# Side-chain requirements of a minibinder against a Shewanella SET domain methyltransferase

A tyrosine, carried on a loop and contacted by both helices of the binder, was the most distinctive residue of the site. The target was a SET domain-containing protein-lysine N-methyltransferase from Shewanella, possibly one domain of the full protein, and the binder was a 76-residue miniprotein. All structures and outcomes described here were computed with a structural model and, although plausible, have not been verified by measurement.

Target sequence: MHKKHILNVDYGVLIKKTKSPLQEGLFARIDLLKGFNFGPVLYHHSLRGLFEDDMLPFHEISFHPYYRLKNSQYINHSNDPNCMLVLKGKIVYLIAKKAITINEEITINFLQACKEKGIPLPDEYRYLQDNQFTKQCQ

Starting binder sequence: MTKEEKIKFLKEQADKALKNFEAVFSLFQEVLSEFIGSGNAGDLEKLEDVATVLIQALENYNNFVVFRSKLKKAKS

This is the structural model for those sequences.
């Protein structure tokens, strides 16, 4: 079966840009409407073999039981994000939660997204729990 | 991008989205054939999983088509 790249399709609406020597981000190449679906970013491991899209290997264990699609590796955290994650079946999609203008950076709140969708928070984002959760509870 | 460049870009992305929908539909047909032959509950679950992706592929195609249409009707 030749079913590669069914989930990980590049529609060219985002461009990767270097923000600093150690940080990259994804930016809108065109104005996008609220509700725009950028496509899958996570899929449940039970779909392995049915969809053979490339995964982001070093994050695979961190998102158990989900595999992370390669197209999502440059999405950065924001406390005031313009996107959210939505679970539909066994696949998690990146959705614009508000209108996005050209050159605006695509962001999500990783802490809120993982909590609300029951997805484990990867270790690289644990610092968000110490800062944001404590502050919001006070 | 100029308005004309955006319209052309959105046509190209709609075409790509349509090709993706066709690929997902082909996968749906393969999994459906396997389910019909087996009656296996696992094959039914696979069919449901592909159907979810198929619906999203169709919505993605529609989003590009609608966006392009709105842009073409707008006054400059």
């Amino acid at each position: 079966m030749h079913k590669k790249h069914i989930l990980n399709v590049d529609y060219g609406v985002l461009i990767k840009k270097t923000k600093s020597p150690l940080q990259e981000g994804l930016f809108a190449r065109i104005d996008l409407l609220k509700g725009f679906n950028f496509g899958p970013v996570l899929y449940h491991h039970s779909l392995r073999g049915l969809f053979e899209d490339d995964m982001l290997p070093f994050h695979e264990i961190s998102f158990h039981p989900y595999y992370r699609l390669k197209n999502s590796q440059y999405i950065n955290h924001s406390n005031d994000p313009n996107c959210m994650l939505v679970l539909k079946g066994k696949i998690v999609y990146l959705i614009a939660k508000k209108a996005i203008t050209i050159n605006e950076e695509i962001t999500i709140n990783f802490l809120q997204a993982c909590k609300e969708k029951g997805i484990p928070l990867p270790d690289e984002y644990r610092y968000l729990q110490d800062n944001q959760f404590t502050k919001q509870c006070q | 991008m100029t308005k004309e460049e955006k319209i052309k870009f959105l046509k190209e992305q709609a075409d790509k989205a349509l090709k993706n929908f066709e690929a997902v539909f082909s996968l749906f047909q393969e999994v459906l054939s396997e389910f019909i032959g087996s009656g296996n509950a696992g094959d039914l679950e696979k069919l449901e999983d592909v159907a979810t992706v198929l619906i999203q592929a169709l919505e993605n195609y529609n989003n590009f088509v609608v966006f392009r249409s709105k842009l073409k009707k707008a006054k400059s």

This tyrosine, target Y11, initially met binder Q13, K16 and A17 in the first helix and N60 and F64 in the second. Each variant carried one replacement and was compared with the parent sequence, the best design at that point.

## 1. Q to G at position 13

Predicted affinity rose sharply with Q to G at position 13. The glutamine had rested against target Y11, which glycine scarcely reached, but binder F9 gained contact with target I30, and binder N60 with target N37. Removing the side chain may have let both helices settle more favorably. G13 was carried forward.

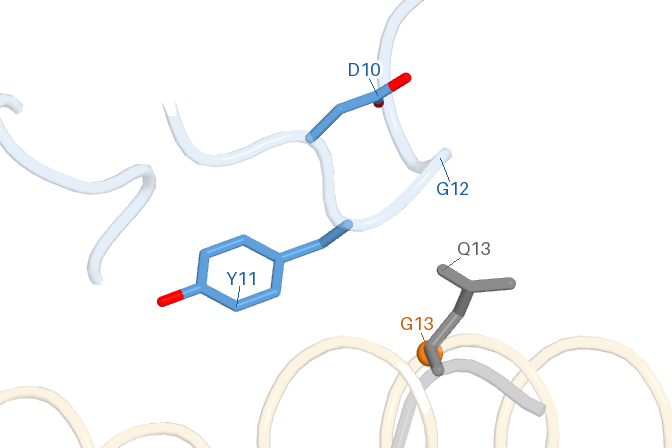
Q to G at position 13, with the old residue in gray, the new in orange, and target D10, Y11 and G12 in blue. Throughout, dashed lines are the polar contacts of just the one model drawn; the text goes by what most predictions agree on, which may be fewer bonds.

## 2. F to Y at position 64

F to Y at position 64 was predicted to be strongly deleterious. The ring kept target V13 and F36 but exchanged Y11 for a hydrogen bond to D10. Binder K16 and A17 also lost target Y11, suggesting that accommodating the hydroxyl disturbed the surrounding packing.

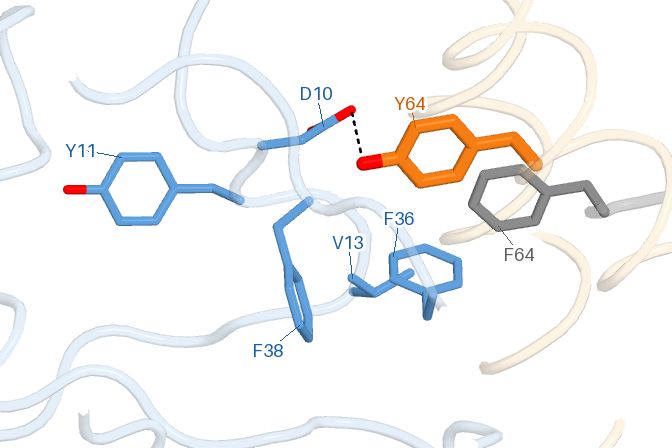
F to Y at position 64, with target D10, Y11, V13 and F36.

## 3. L to Y at position 27

With L to Y at position 27, predicted affinity fell steeply. In the parent sequence, this first-helix leucine lay against the hydrophobic target residues L50 and F51. The variant could not be placed reliably on the target, so a poor fit of the larger ring remained conjecture.

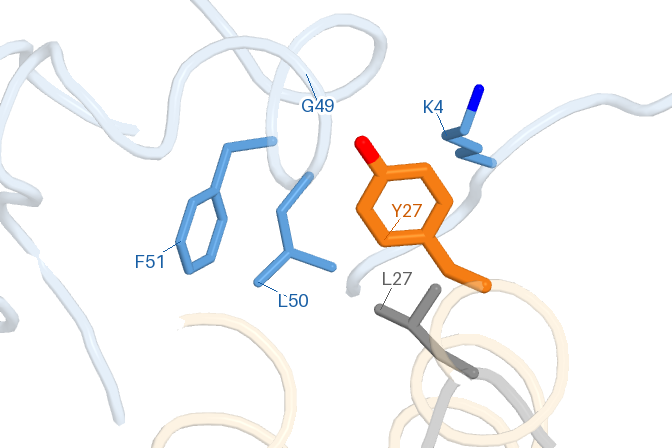
L to Y at position 27, with target K4, L50 and F51.

## 4. D to S at position 49

D to S at position 49 was predicted to be very damaging. Serine preserved this second-helix contact with target L47 but lost the salt bridge to K90, and binder Q56 lost its hydrogen bond to target N37. A short, neutral side chain probably could not replace the carboxylate opposite the lysine.

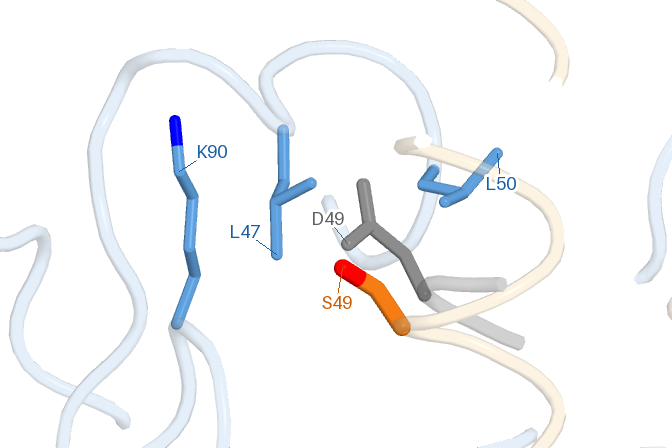
D to S at position 49, with target L47, L50 and K90.

## 5. N to S at position 20

A large fall in predicted affinity followed N to S at position 20. Both side chains touched target V9 from the first helix, but only asparagine hydrogen-bonded to the backbone of target I6. Serine was presumably too short to span that distance.

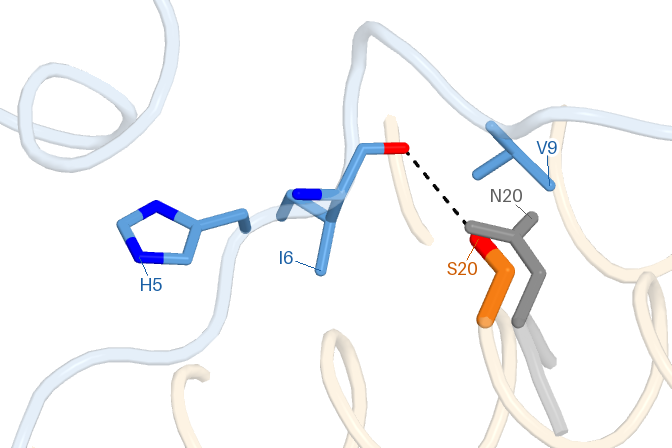
N to S at position 20, with target H5, I6 and V9.

## 6. S to I at position 26

S to I at position 26 was predicted to be neutral. The first-helix serine only grazed target M1, and isoleucine found no lasting partner, so its hydrophobic surface apparently went unused. The parent sequence was retained.

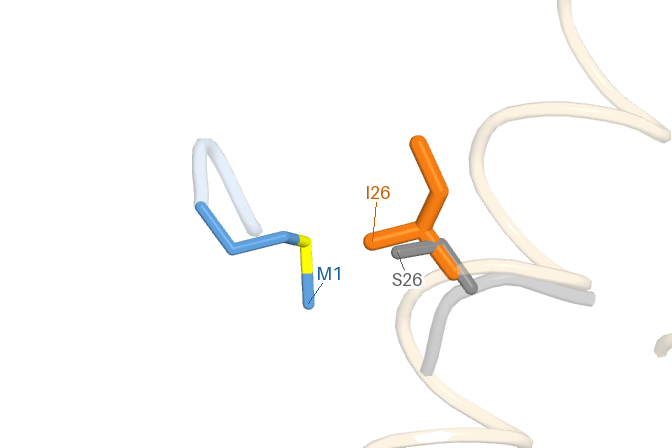
S to I at position 26, with target M1.

## 7. Q to R at position 56

Predicted affinity fell markedly with Q to R at position 56, in the second helix. Arginine stayed against target K88 and Y93 but lacked glutamine's hydrogen bonds to N37 and K88, and the binder shifted. Its positive side chain cannot accept a hydrogen bond from lysine, which may have contributed.

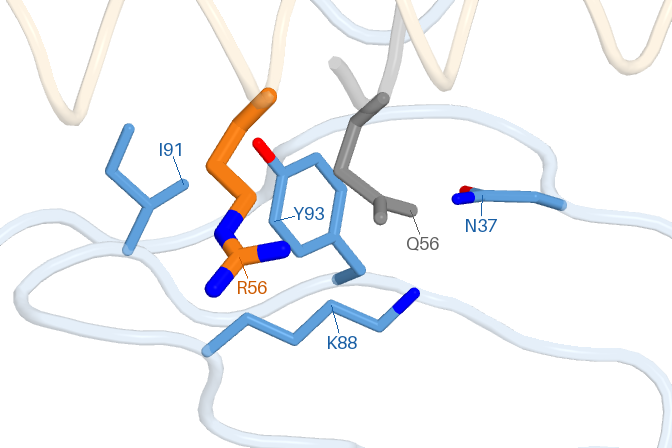
Q to R at position 56, with target N37, K88 and Y93.

## 8. A to G at position 17

A to G at position 17 was predicted to be highly deleterious. The contact with target Y11 disappeared, as did a salt bridge between binder K6 and target D31. The methyl group probably supplied useful packing, and glycine may also have loosened the helix.

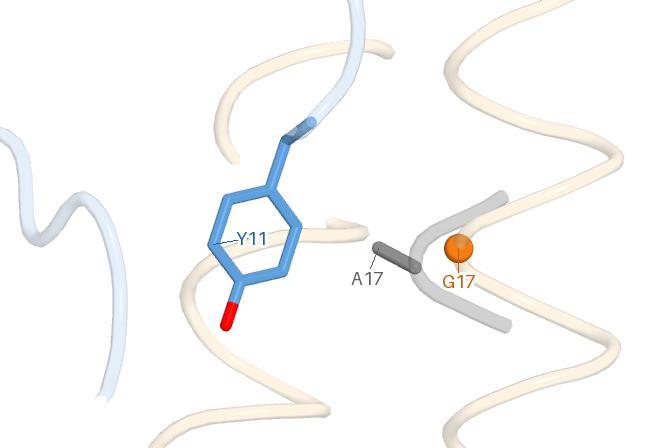
A to G at position 17, with target Y11.

## 9. A to I at position 17

A to I at position 17 also lowered predicted affinity greatly. Isoleucine lost target Y11 and merely brushed L7, while binder F9 left target G12 and V13. Together with the glycine variant, this suggested a space suited to a methyl group.

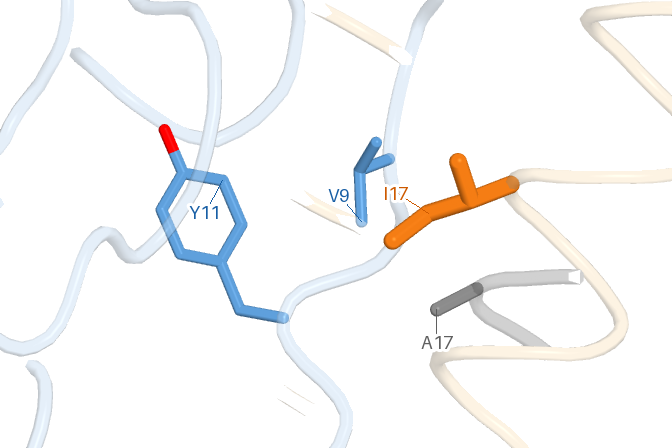
A to I at position 17, with target V9 and Y11.

## 10. T to Y at position 52

Predicted affinity fell with T to Y at position 52. The second-helix threonine had lain against target K88, in a strand, whereas tyrosine met the adjacent loop residue G89. The new contact apparently did not compensate for the old.

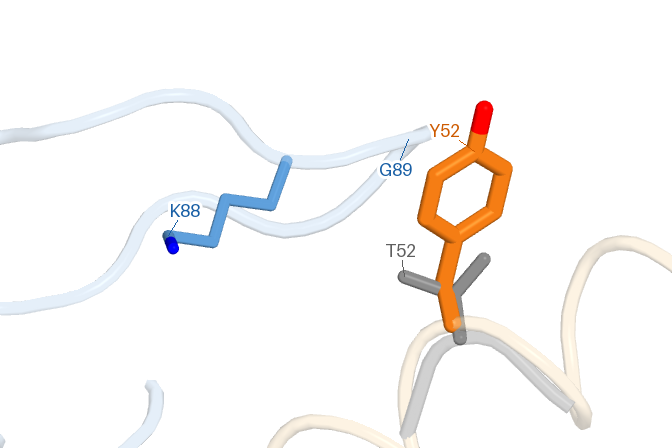
T to Y at position 52, with target K88 and G89.

## 11. L to F at position 27

L to F at position 27 was predicted to be severely damaging. Phenylalanine kept target L50 and F51, so local contacts did not explain the result. Farther away, binder N20 lost its backbone hydrogen bond to target I6, and binder F9 lost target V13 and I30, perhaps because the ring nudged the first helix.

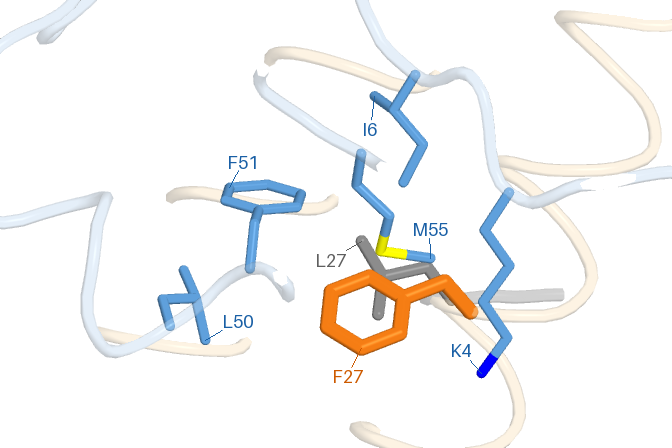
L to F at position 27, with target I6, L50 and F51.

## 12. S to G at position 26

S to G at position 26 left predicted affinity essentially unchanged and was not retained. Like serine, glycine made only glancing contact with target M1, consistent with a peripheral position.

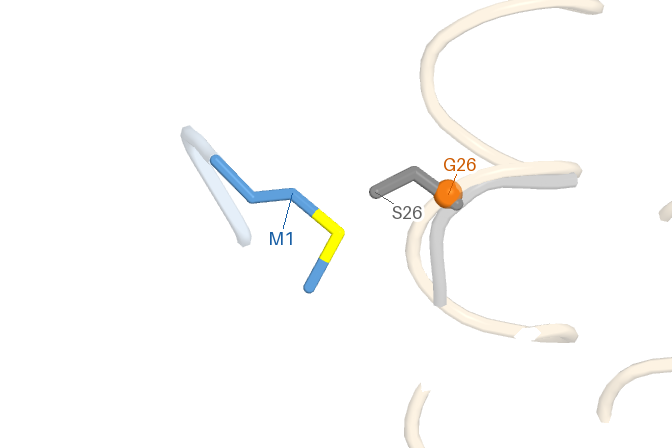
S to G at position 26, with target M1.

## 13. F to P at position 64

For F to P at position 64, predicted affinity dropped sharply. The position lost target Y11, V13 and F36, and the binder moved, forming different salt bridges. Proline removed the aromatic surface and, lacking a backbone amide hydrogen, probably distorted the helix as well.

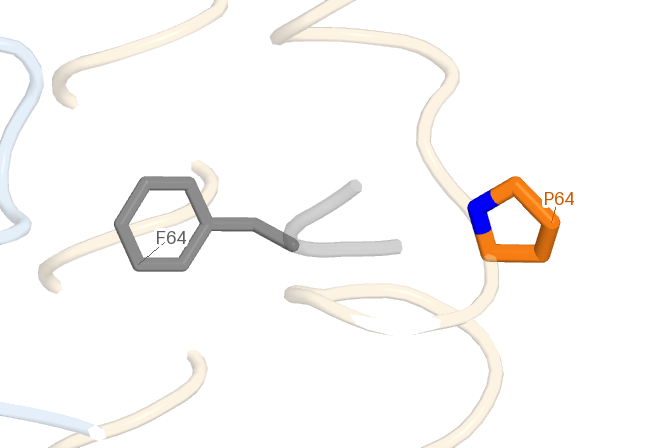
F to P at position 64, with the old binder laid onto the new pose and no target residue near enough to draw.

## 14. Q to H at position 56

Q to H at position 56 was predicted to be strongly damaging. Histidine hydrogen-bonded to the backbone of target N37 and touched G39 and Y93, but no longer engaged K88. The rigid ring seemingly could not reproduce the bridge made by glutamine's flexible amide.

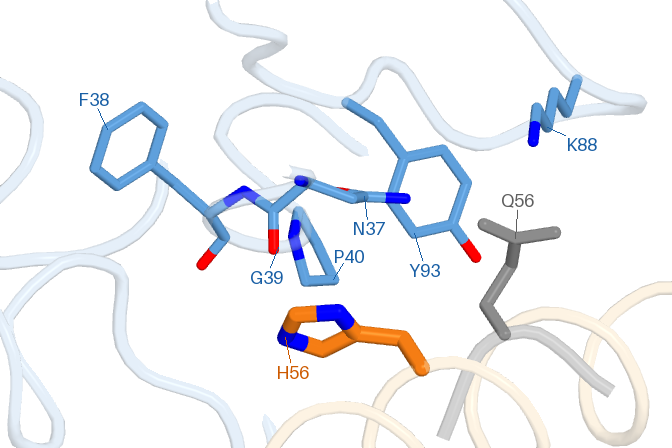
Q to H at position 56, with target N37, G39, K88 and Y93.

## 15. A to Y at position 23

A to Y at position 23 brought a steep fall in predicted affinity. The first-helix alanine had only skimmed target I6, whereas tyrosine reached F51 and M55. However, binder A17, N20 and V53 lost target Y11, V9 and L7, respectively, suggesting that the added bulk displaced more valuable packing.

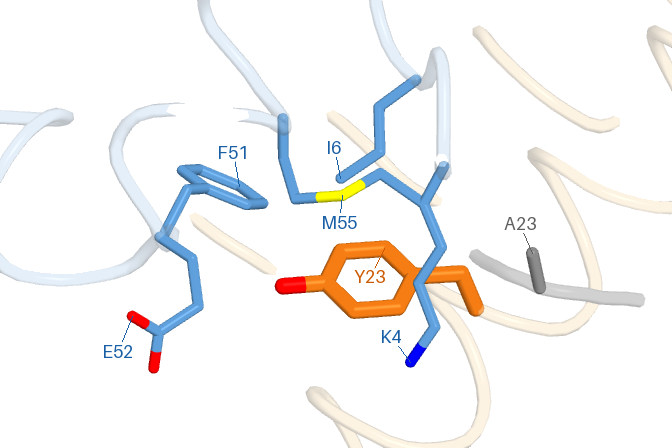
A to Y at position 23, with target I6, F51 and M55.

## 16. Q to D at position 56

Q to D at position 56 was predicted to be very deleterious. Aspartate hydrogen-bonded to target Y93 but lost N37 and K88. Although its charge complemented the lysine, it was probably too short to link the same partners.

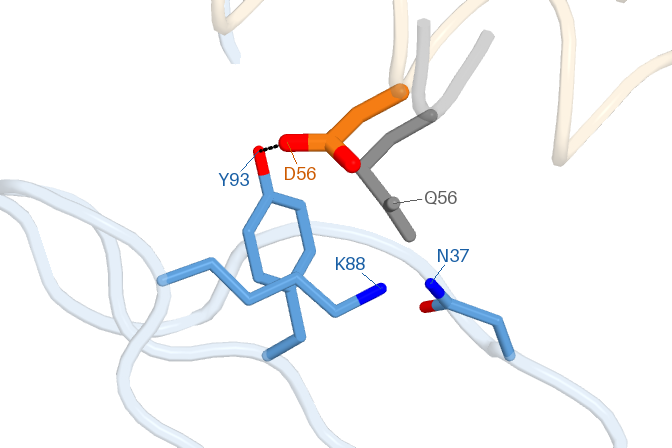
Q to D at position 56, with target N37, K88 and Y93.

## 17. N to Q at position 63

N to Q at position 63 was predicted to be advantageous. The second-helix asparagine had no persistent partner, whereas glutamine lay against target F36 and N37 and hydrogen-bonded to the latter's backbone. The extra methylene likely brought the amide within reach, outweighing losses that included the bond from binder Q56 to target N37. Q63 joined G13 in the parent sequence.

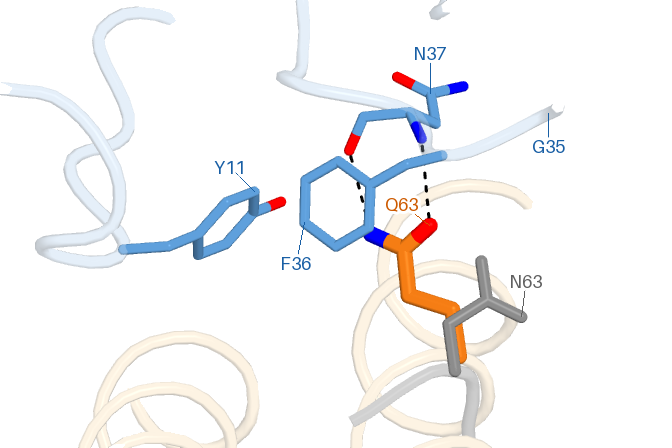
N to Q at position 63, with target G35, F36 and N37.

## 18. S to F at position 26

S to F at position 26 was predicted to be tolerated, without benefit, and was not kept. Serine had no stable contact in the new parent sequence, and even phenylalanine hardly reached target M1.

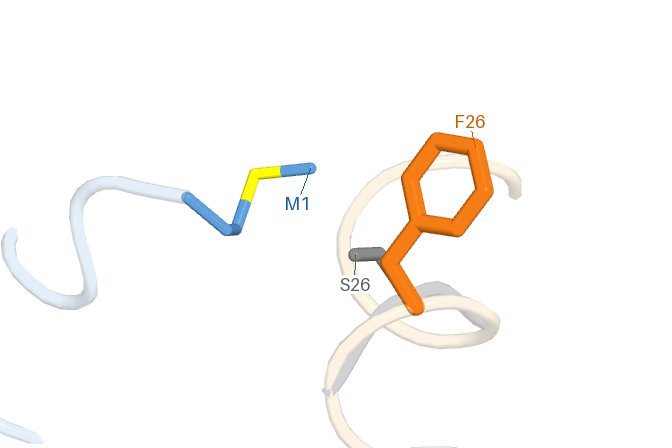
S to F at position 26, with target M1.

## The best design and the preferences of the site

The best design combined Q to G at position 13 with N to Q at position 63. Its interface was modelled with confidence, and its predicted affinity was far above that of the start.

Final binder sequence: MTKEEKIKFLKEGADKALKNFEAVFSLFQEVLSEFIGSGNAGDLEKLEDVATVLIQALENYNQFVVFRSKLKKAKS

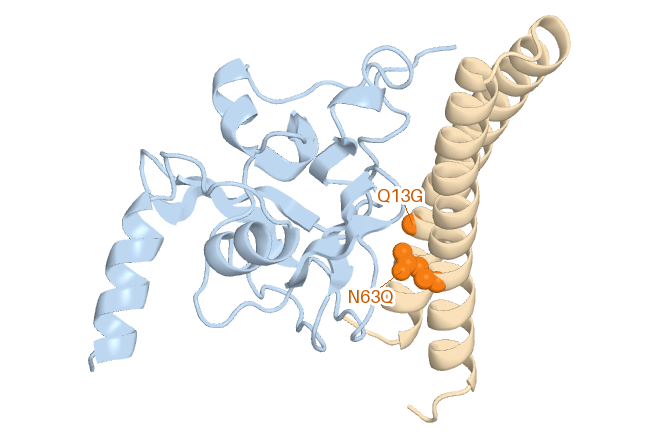
The final complex, with the target in pale blue, the binder in pale orange and the side chains that differ from the start as orange spheres.

Around target Y11, the predictions favored closely fitted binder residues: glycine over glutamine at 13, alanine at 17 and phenylalanine at 64. Near target F51, they preferred alanine at 23 and leucine at 27 to the aromatic replacements tried. Binder F9, near target I30, and binder V53, near target L7 and F51, also supplied hydrophobic contacts but were never varied.

At polar positions, reach and charge appeared to matter. The predictions favored binder N20 and Q63 for hydrogen bonds to the target backbone at I6 and N37, binder Q56 opposite target K88, and binder D49 opposite target K90. Position 26 was indifferent to the replacements tried. The predictions argued against shortening these polar side chains, placing arginine or histidine at 56, adding bulk at 17, 23, 27 or 52, removing the methyl at 17, or introducing a hydroxyl or proline at 64, even where new contacts formed.